# A helical minibinder for ribosome-binding factor A

This site on ribosome-binding factor A from Bacteroidota mixes exposed hydrophobic side chains with charged residues and polar backbone groups. A binder has to cover the greasy patches while compensating for the water it strips from their polar neighbours. All structures here are modelled, and every effect on binding is a prediction rather than a measurement.

Target sequence: MDSLRTTKISRLLQKELGELFRLETQKMRGMMISVTEVRVSPDLSIARVYLSIFPEDNSKAVIKAIQERAATVRFDLGKQVGSQLRKIPELIFHLDTSISYAERIDELLRQNPTSPVSEDEEQ

Starting binder, 92 residues: SSEAEDRKLEREMLKILEKLAKIFKKGLKKIKKAADETGSPQIKQLFENIREAAKNHLKQMYQQMKDKAGSEEFLKEADKRYKRYIKTLDNL

Folding the sequences together gives this model.
């Protein structure tokens, strides 16, 4: 699967998972769950879903609870996108913080084979 | 007291939106610099992909802020900030 197709699928999953979590939290005052990014494997077996969870105080407990019900989330996702995808990936959830986002950007730059900037000398 | 709690939550949501916008801007500027320095079409494409993901995330945050809004003043401020942050990312 080429990078254009995995990017398109990642955007679809970001939007649809975002909507699922939005509806789940819609009436929960003081809690917001949003999808920062989705990365799908080239064979579509796995999707890594990065979540921003607010307030941060309970974010580790919340993401643990989400991961424990990942099969239910995947089933609901399949109901939304099953006509568009022949395979619904397994979902692995990661808590996204400002530090982890910066690290993720740096990792993506290091993984690009034509990127000399992976040295980050200017910080 | 419940109005005071609503105003506090609304202020916290605005701070979260601003924090995320700053984080996204910083990360995108780093990728843009790499794209400019290398001329790599792969890094240029990475920039566009990450920009779209950041904009989608800000949209999700904005929609949730609207769902939870308790005042028109908050809605007006959130809309103003959201539009400004999106424009900032678009101009990178």
């Amino acid at each position: 699967m080429d990078s254009l197709r995995t990017t398109k699928i990642s955007r679809l999953l970001q939007k649809e998972l975002g909507e699922l979590f939005r509806l789940e939290t819609q009436k929960m005052r003081g809690m917001m769950i949003s999808v920062t990014e989705v990365r799908v494997s080239p064979d579509l077996s796995i999707a890594r879903v990065y979540l921003s969870i607010f307030p941060e105080d309970n974010s580790k407990a919340v993401i643990k609870a989400i991961q424990e019900r990942a099969a239910t989330v995947r089933f609901d996702l399949g109901k939304q996108v099953g006509s568009q995808l022949r395979k619904i990936p397994e979902l692995i959830f990661h808590l996204d913080t400002s530090i982890s986002y910066a690290e993720r950007i740096d990792e993506l730059l290091r993984q690009n084979p034509t990127s000399p900037v992976s040295e980050d000398e200017e910080q | 007291s419940s109005e005071a709690e609503d105003r506090k939550l609304e202020r916290e949501m605005l701070k979260i939106l601003e924090k995320l916008a700053k984080i996204f801007k910083k990360g995108l500027k780093k990728i843009k610099k790499a794209a400019d320095e290398t001329g790599s079409p792969q890094i240029k494409q990475l920039f566009e992909n990450i920009r779209e993901a950041a904009k989608n995330h800000l949209k999700q945050m904005y929609q949730q802020m609207k769902d939870k809004a308790g005042s028109e003043e908050f809605l007006k401020e959130a809309d103003k900030r959201y539009k400004r942050y999106i424009k900032t990312l678009d101009n990178l």

The binder meets the target through helices 1 and 2. Each variant is made from, and compared with, the best design so far. Residues belong to the binder unless assigned to the target.

## Ile16→Phe

The Ile16→Phe variant should bind more tightly than the starting design. In helix 1, isoleucine rests against target Phe54; phenylalanine keeps that contact and also reaches target Glu56, while Met13 joins in against target Phe54. The broad ring probably covers this aromatic patch more fully. Phe16 is carried forward.

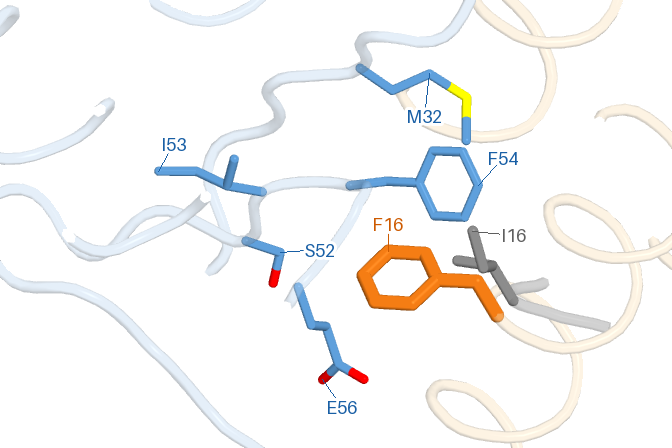
Ile16→Phe beside target Phe54 and Glu56, with the old side chain gray, the new one orange and target residues blue. These views use one predicted model apiece and draw its polar contacts as dashes; some don't hold up in repeat predictions, and the text doesn't count them.

## Phe16→Ala and Gln64→Asn

Phe16→Ala with Gln64→Asn is predicted to fall far short of the best design so far. Ala16 still meets target Phe54 but loses target Glu56. In helix 2, the shorter Asn64 loses glutamine's hydrogen bonds to target Thr25 and the target Ile33 backbone. Lost reach at either position could be responsible.

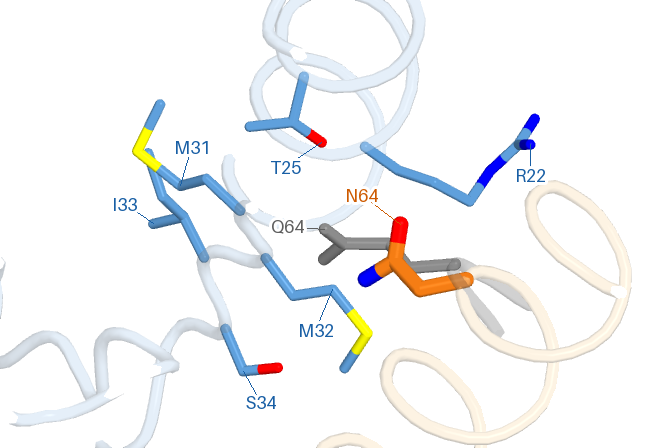
Gln64→Asn beside target Arg22, Thr25, Met32 and Ile33.

## Phe24→His and Met65→Gln

After Phe24→His and Met65→Gln, predicted binding improves. In helix 1, Phe24 lies against target Thr36 and Tyr101; histidine gives up the threonine but adds a hydrogen bond to the tyrosine. In helix 2, Gln65 only grazes target Met32, where methionine packs. The new bond is a plausible cause, though neither change is tested alone. Both are kept.

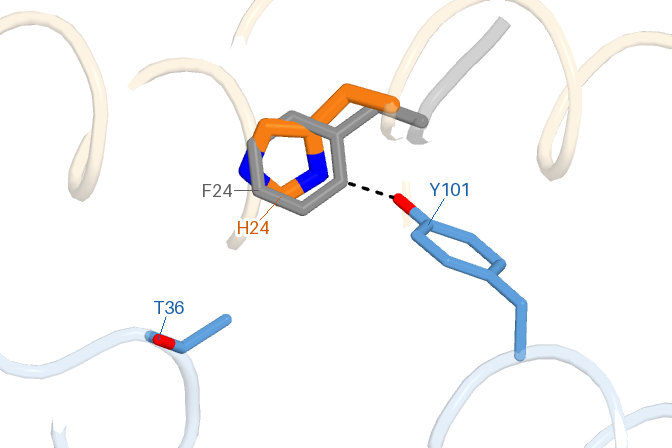
Phe24→His with target Thr36 and Tyr101.

## Lys19→Leu and Gln64→Lys

When Lys19→Leu and Gln64→Lys are introduced, the complex is predicted to be much weaker. The binder cannot be placed reliably, so its new contacts are unknown. Chemically, leucine cannot keep the salt bridge from helix 1 to target Glu56, and lysine lacks the hydrogen-bonding amide of Gln64.

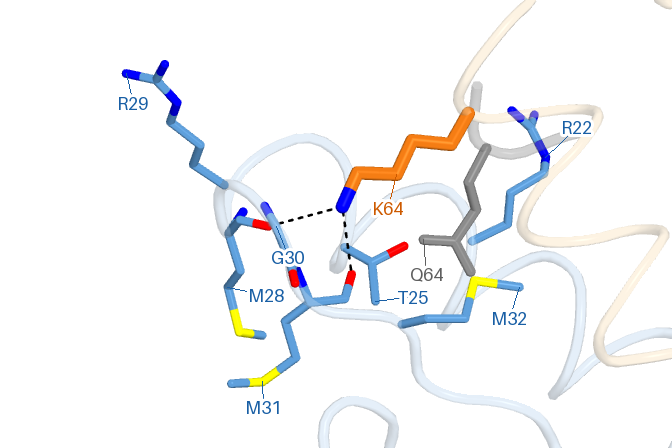
Gln64→Lys with target Arg22, Thr25 and Met32.

## Glu52→Gln and Gln60→Arg

With Glu52→Gln and Gln60→Arg, both in helix 2, the modelled association seems to deteriorate sharply. Position 52 loses only a marginal contact with target Arg11. Gln60 hydrogen-bonds to the backbone of target Gln14 and Val35 and sits against target Gly18, whereas arginine merely leans on target Gln14. Losing those bonds is the likelier cause.

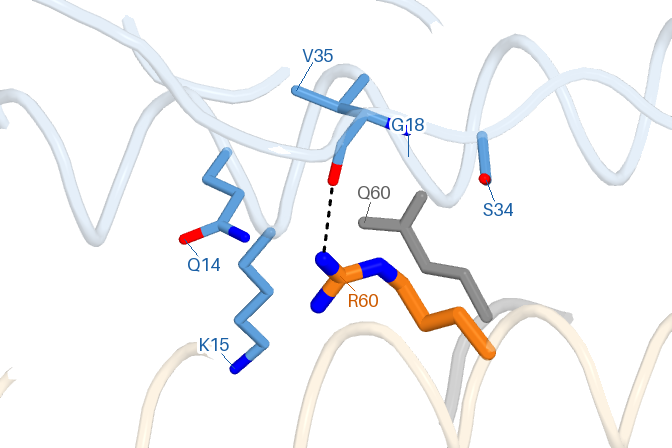
Gln60→Arg near target Gln14, Gly18 and Val35.

## Met13→Ile and Ser40→Tyr

Met13→Ile with Ser40→Tyr produces far looser predicted binding. In helix 1, isoleucine loses methionine's hold on target Met32 and Phe54. In a loop, Ser40 skims target Asn112, while tyrosine bonds to the target Thr114 backbone and contacts target Ser115 and Pro116. The binder also shifts on the target, and either change could be to blame.

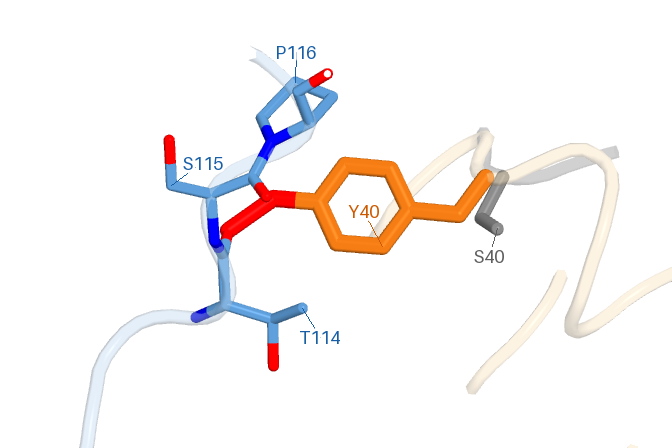
Ser40→Tyr near target Thr114, Ser115 and Pro116, with the old binder overlaid on the new pose.

## Leu46→Gly

The Leu46→Gly variant should bind about as well as the best design so far. Leucine in helix 2 touches target Leu108, which glycine scarcely reaches, so this contact appears dispensable. With no clear gain, Leu46 stays.

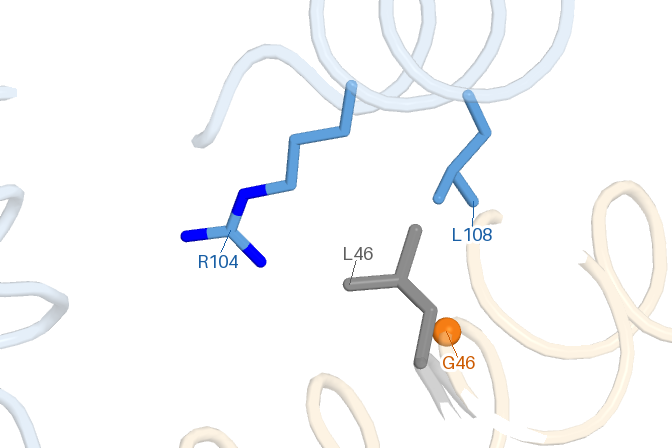
Leu46→Gly opposite target Arg104 and Leu108.

## Gln60→Glu

Gln60→Glu is predicted to underperform the best design so far by a wide margin. Glutamate loses the bonds to the backbone of target Gln14 and Val35 and only brushes target Ser34 and Val35. It is nearly glutamine's size, which points to chemistry: a carboxylate cannot donate a hydrogen bond and is costly to bury.

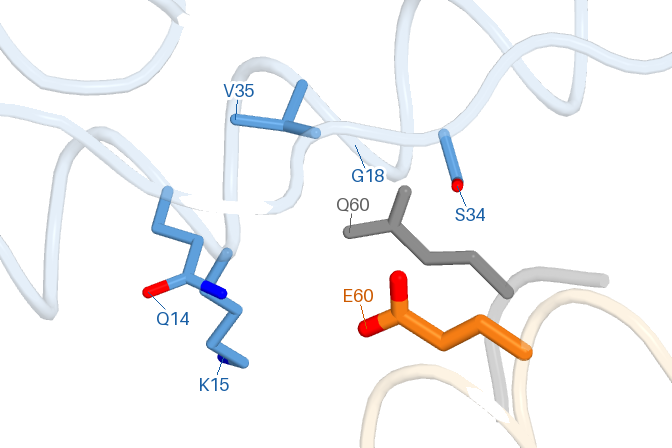
Gln60→Glu among target Gln14, Ser34 and Val35.

## Gly27→Tyr and Glu52→Gln

Computed binding after Gly27→Tyr and Glu52→Gln is essentially unchanged. In helix 1, tyrosine turns a faint contact with target Tyr101 into packing against target Tyr101 and Ile105. Gln52 meets target Arg11 more fully than glutamate does. The added contact brings no evident benefit, and neither change is kept.

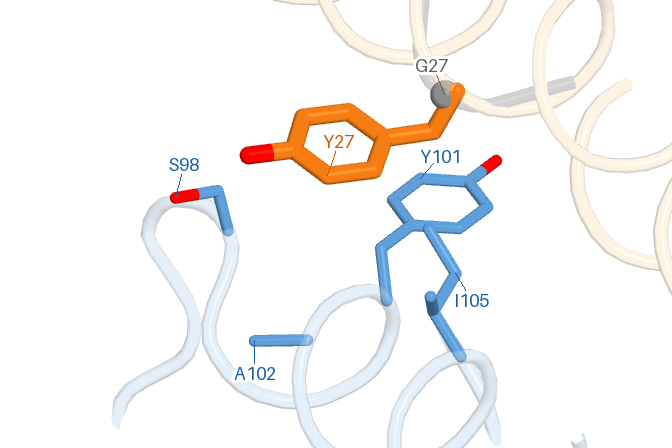
Gly27→Tyr beside target Tyr101 and Ile105.

## Glu52→Asp and Gln64→Lys

When Glu52→Asp and Gln64→Lys are introduced, a far weaker complex is expected. No dependable arrangement of the chains emerges, so there are no new contacts to explain it. Glu52 hardly engages target Arg11, and both variants containing Lys64 fare alike, so suspicion falls on replacing Gln64.

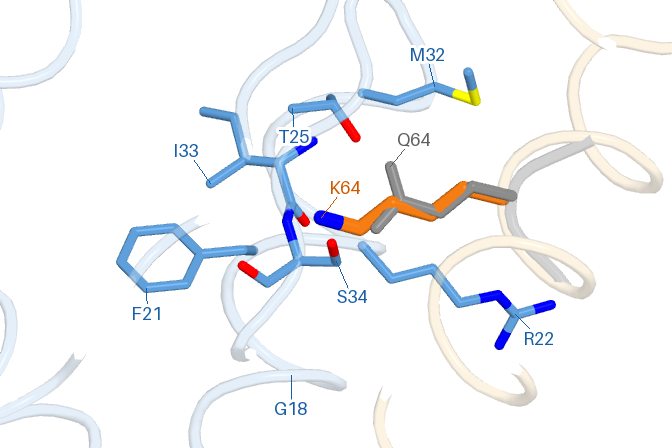
Gln64→Lys near target Arg22, Thr25 and Ile33, with the variant overlaid on the earlier design's pose.

## Phe16→Trp

With Phe16→Trp, the predicted association seems to hold. Phenylalanine here contacts target Ile53, Phe54 and Glu56, and tryptophan retains only target Phe54. An aromatic ring against that residue may be what counts, with extra bulk adding nothing. Phe16 stays.

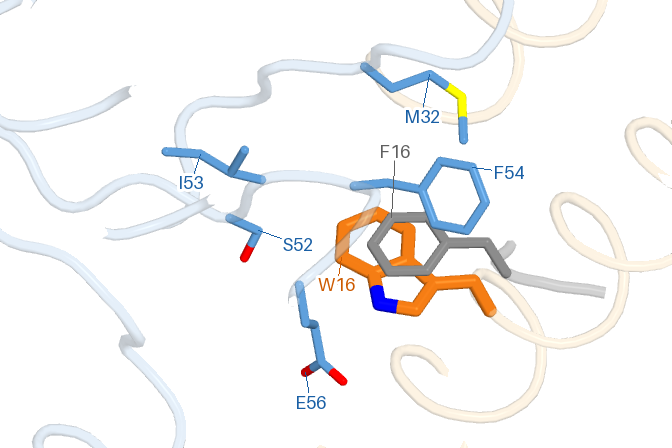
Phe16→Trp with target Ile53, Phe54 and Glu56.

## Gln60→Met and Gln64→His

Gln60→Met with Gln64→His gives much looser modelled binding than the best design so far. Methionine still covers target Gly18 but loses the backbone hydrogen bonds. His64 keeps the bond to the target Ile33 backbone and drops the one to target Thr25. Losing the position 60 amide could suffice, although histidine may contribute.

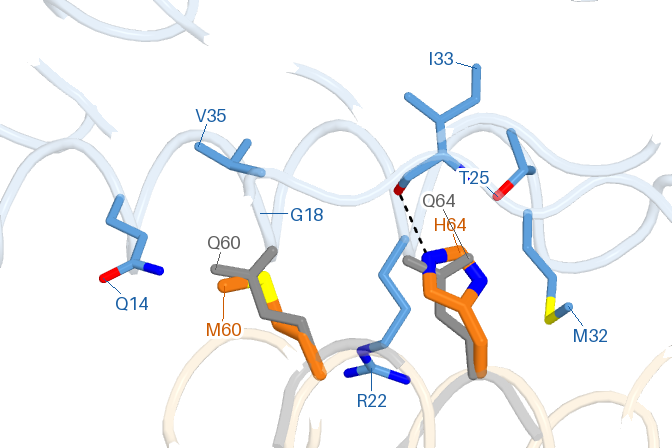
Gln60→Met and Gln64→His with target Gly18, Thr25, Ile33 and Val35.

## Leu46→His and Gln60→Trp

Leu46→His with Gln60→Trp is predicted to trail far behind the best design so far. Histidine preserves leucine's contact with target Leu108. Tryptophan lies against target Glu19 and Arg22, abandoning glutamine's backbone partners. Since position 46 tolerates even glycine, position 60 is the probable cause.

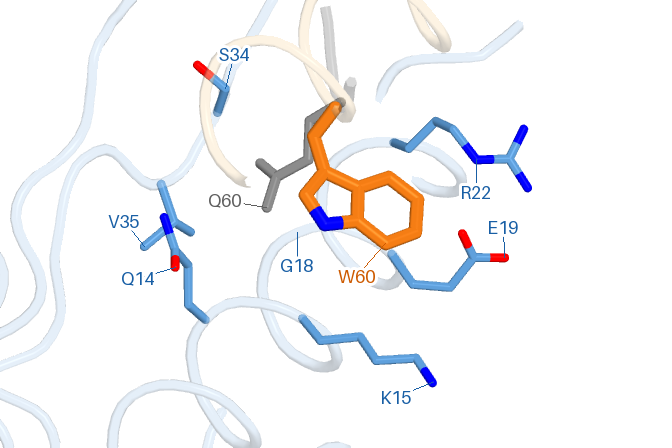
Gln60→Trp near target Gln14, Glu19, Arg22 and Val35.

## His57→Thr

After His57→Thr, predicted binding stays about the same. In helix 2, histidine hydrogen-bonds to target Ser34 and Ser52. Threonine bonds instead to target Gln14 and the target Val35 backbone, while still touching target Thr36. One set of polar contacts seems to substitute for the other. His57 stays.

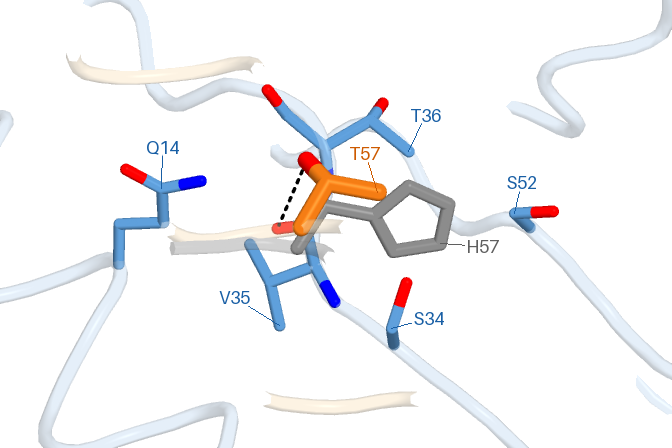
His57→Thr among target Gln14, Ser34, Val35 and Ser52.

## Lys68→Val

When Lys68→Val is introduced, the complex is predicted to be about as tight. Lysine in helix 2 bonds to the backbone of target Thr25 and Met31, whereas valine makes no persistent contact. Gln64 also loses its bond to target Thr25. These bonds apparently add little, perhaps because water readily replaces them. Valine is not adopted.

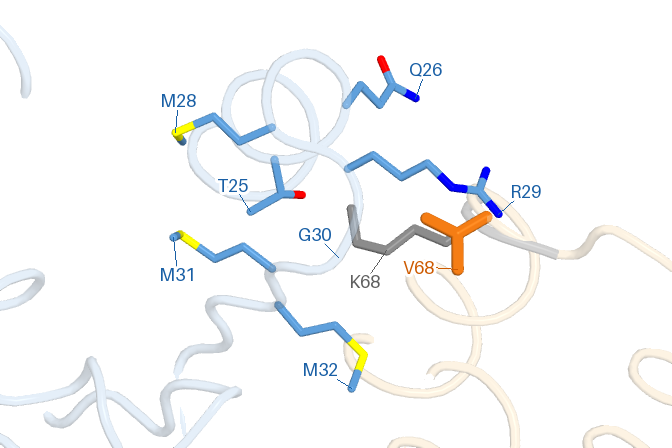
Lys68→Val facing target Thr25, Met31 and Met32.

## Lys30→Met

With Lys30→Met, the computed association appears to hold steady. This helix 1 position trades contact with target Ile105 for target Ala102. Lysine's salt bridge to target Asp106 is already absent in the best design so far, so removing the charge may cost little. Lys30 stays.

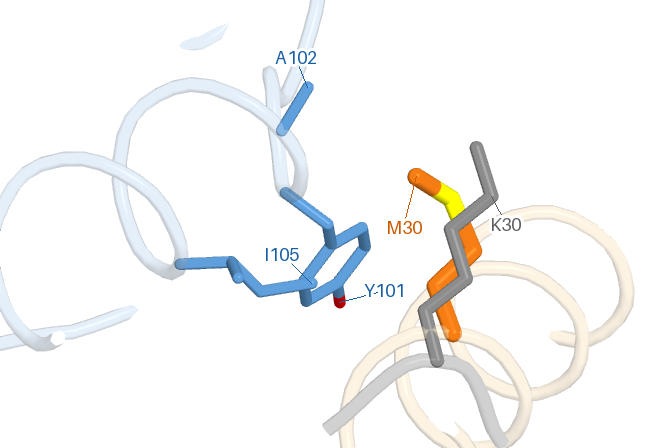
Lys30→Met beside target Ala102 and Ile105.

## Asn56→Glu

Asn56→Glu in the binder produces tighter predicted binding than the best design so far. In helix 2, asparagine hydrogen-bonds to target Gln14; the longer glutamate instead lies along target Gln14 and Lys15. Its negative charge may suit that lysine, although no salt bridge appears between them. Elsewhere, Lys30 regains its bridge to target Asp106. The change is carried forward.

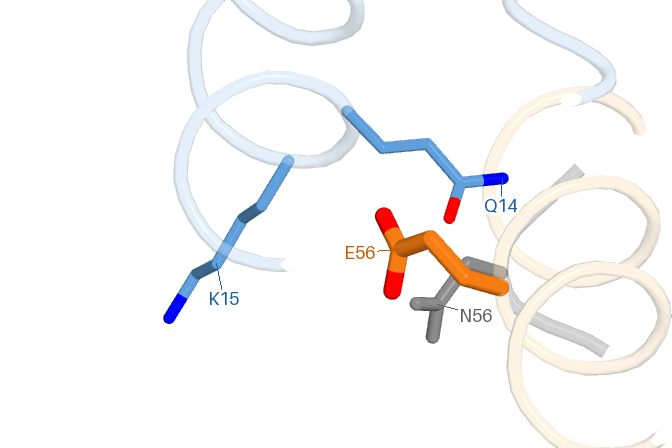
Asn56→Glu with target Gln14 and Lys15.

## Met13→Leu and Asp67→Glu

The variant with Met13→Leu and Asp67→Glu should bind about as tightly as the best design so far. Leucine keeps methionine's contacts with target Met32 and Phe54, and Glu67 in helix 2 keeps the salt bridge to target Arg22. Both seem to preserve the relevant chemistry, and neither is adopted.

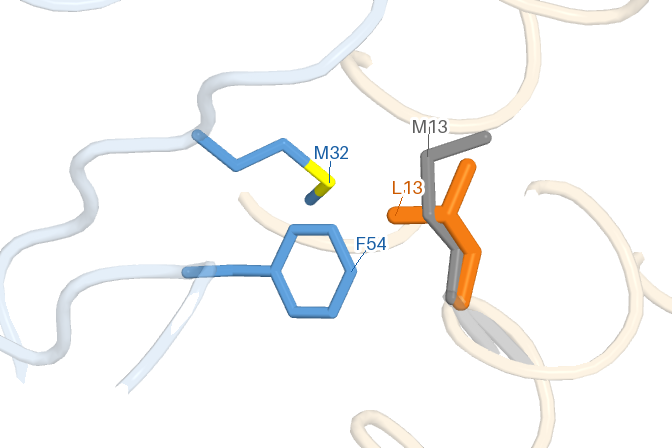
Met13→Leu beside target Met32 and Phe54.

## Lys68→Arg

Lys68→Arg is predicted to roughly match the best design so far. Arginine retains the backbone bonds to target Thr25 and Met31 and gains a bond to the target Thr25 side chain, while Gln64 loses its own. The exchange may simply balance out. Lys68 stays.

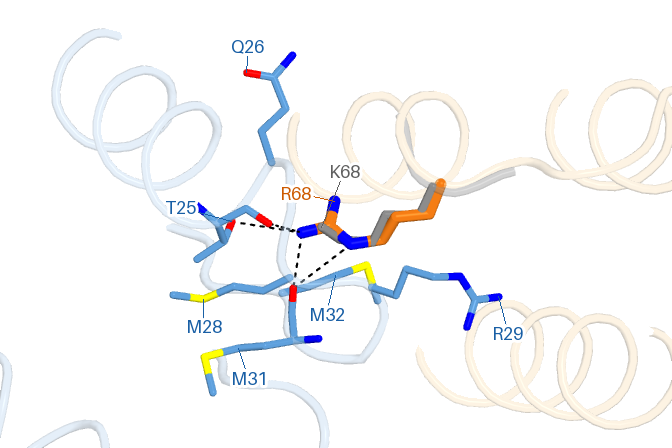
Lys68→Arg near target Thr25, Met31 and Met32.

## Ile16→Phe, Phe24→His, Asn56→Glu and Met65→Gln together

The best design overall carries these four changes. It is predicted to bind far better than the start, and its interface is modelled with confidence.

Final sequence: SSEAEDRKLEREMLKFLEKLAKIHKKGLKKIKKAADETGSPQIKQLFENIREAAKEHLKQMYQQQKDKAGSEEFLKEADKRYKRYIKTLDNL

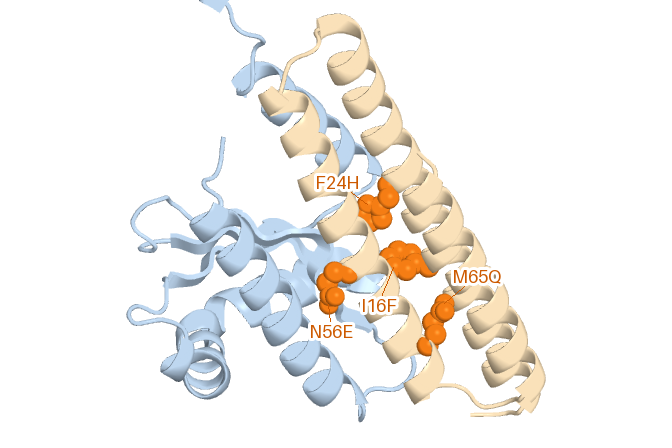
The whole final complex, with the target pale blue, the binder pale orange and the side chains that differ from the start as orange spheres.

## What this target wants from a binder

The predictions favor glutamines at positions 60 and 64, where neutral amides reach the target's backbone. The case is firmest for Gln60: glutamate alone is very costly, and variants containing arginine, methionine or tryptophan there also fare much worse. Asparagine, lysine and histidine at 64 look best avoided, though each is tested only alongside another change.

Around target Met32 and Phe54, the models favor an aromatic ring at 16 and methionine or leucine at 13, with β-branched isoleucine at 13 suspect. They also favor glutamate at binder position 56, beside target Lys15, and histidine at 24, against target Tyr101, the latter supported only in combination with Gln65. Lys19, Lys30 and Asp67 supply complementary charges, although their individual value is not established.

Positions 46, 57 and 68 tolerate at least some substitution, and extra bulk at 16 or 27 brings no evident predicted gain. Above all, the predictions argue against trading the backbone hydrogen bonds of the two glutamines for size, charge or hydrophobic contact.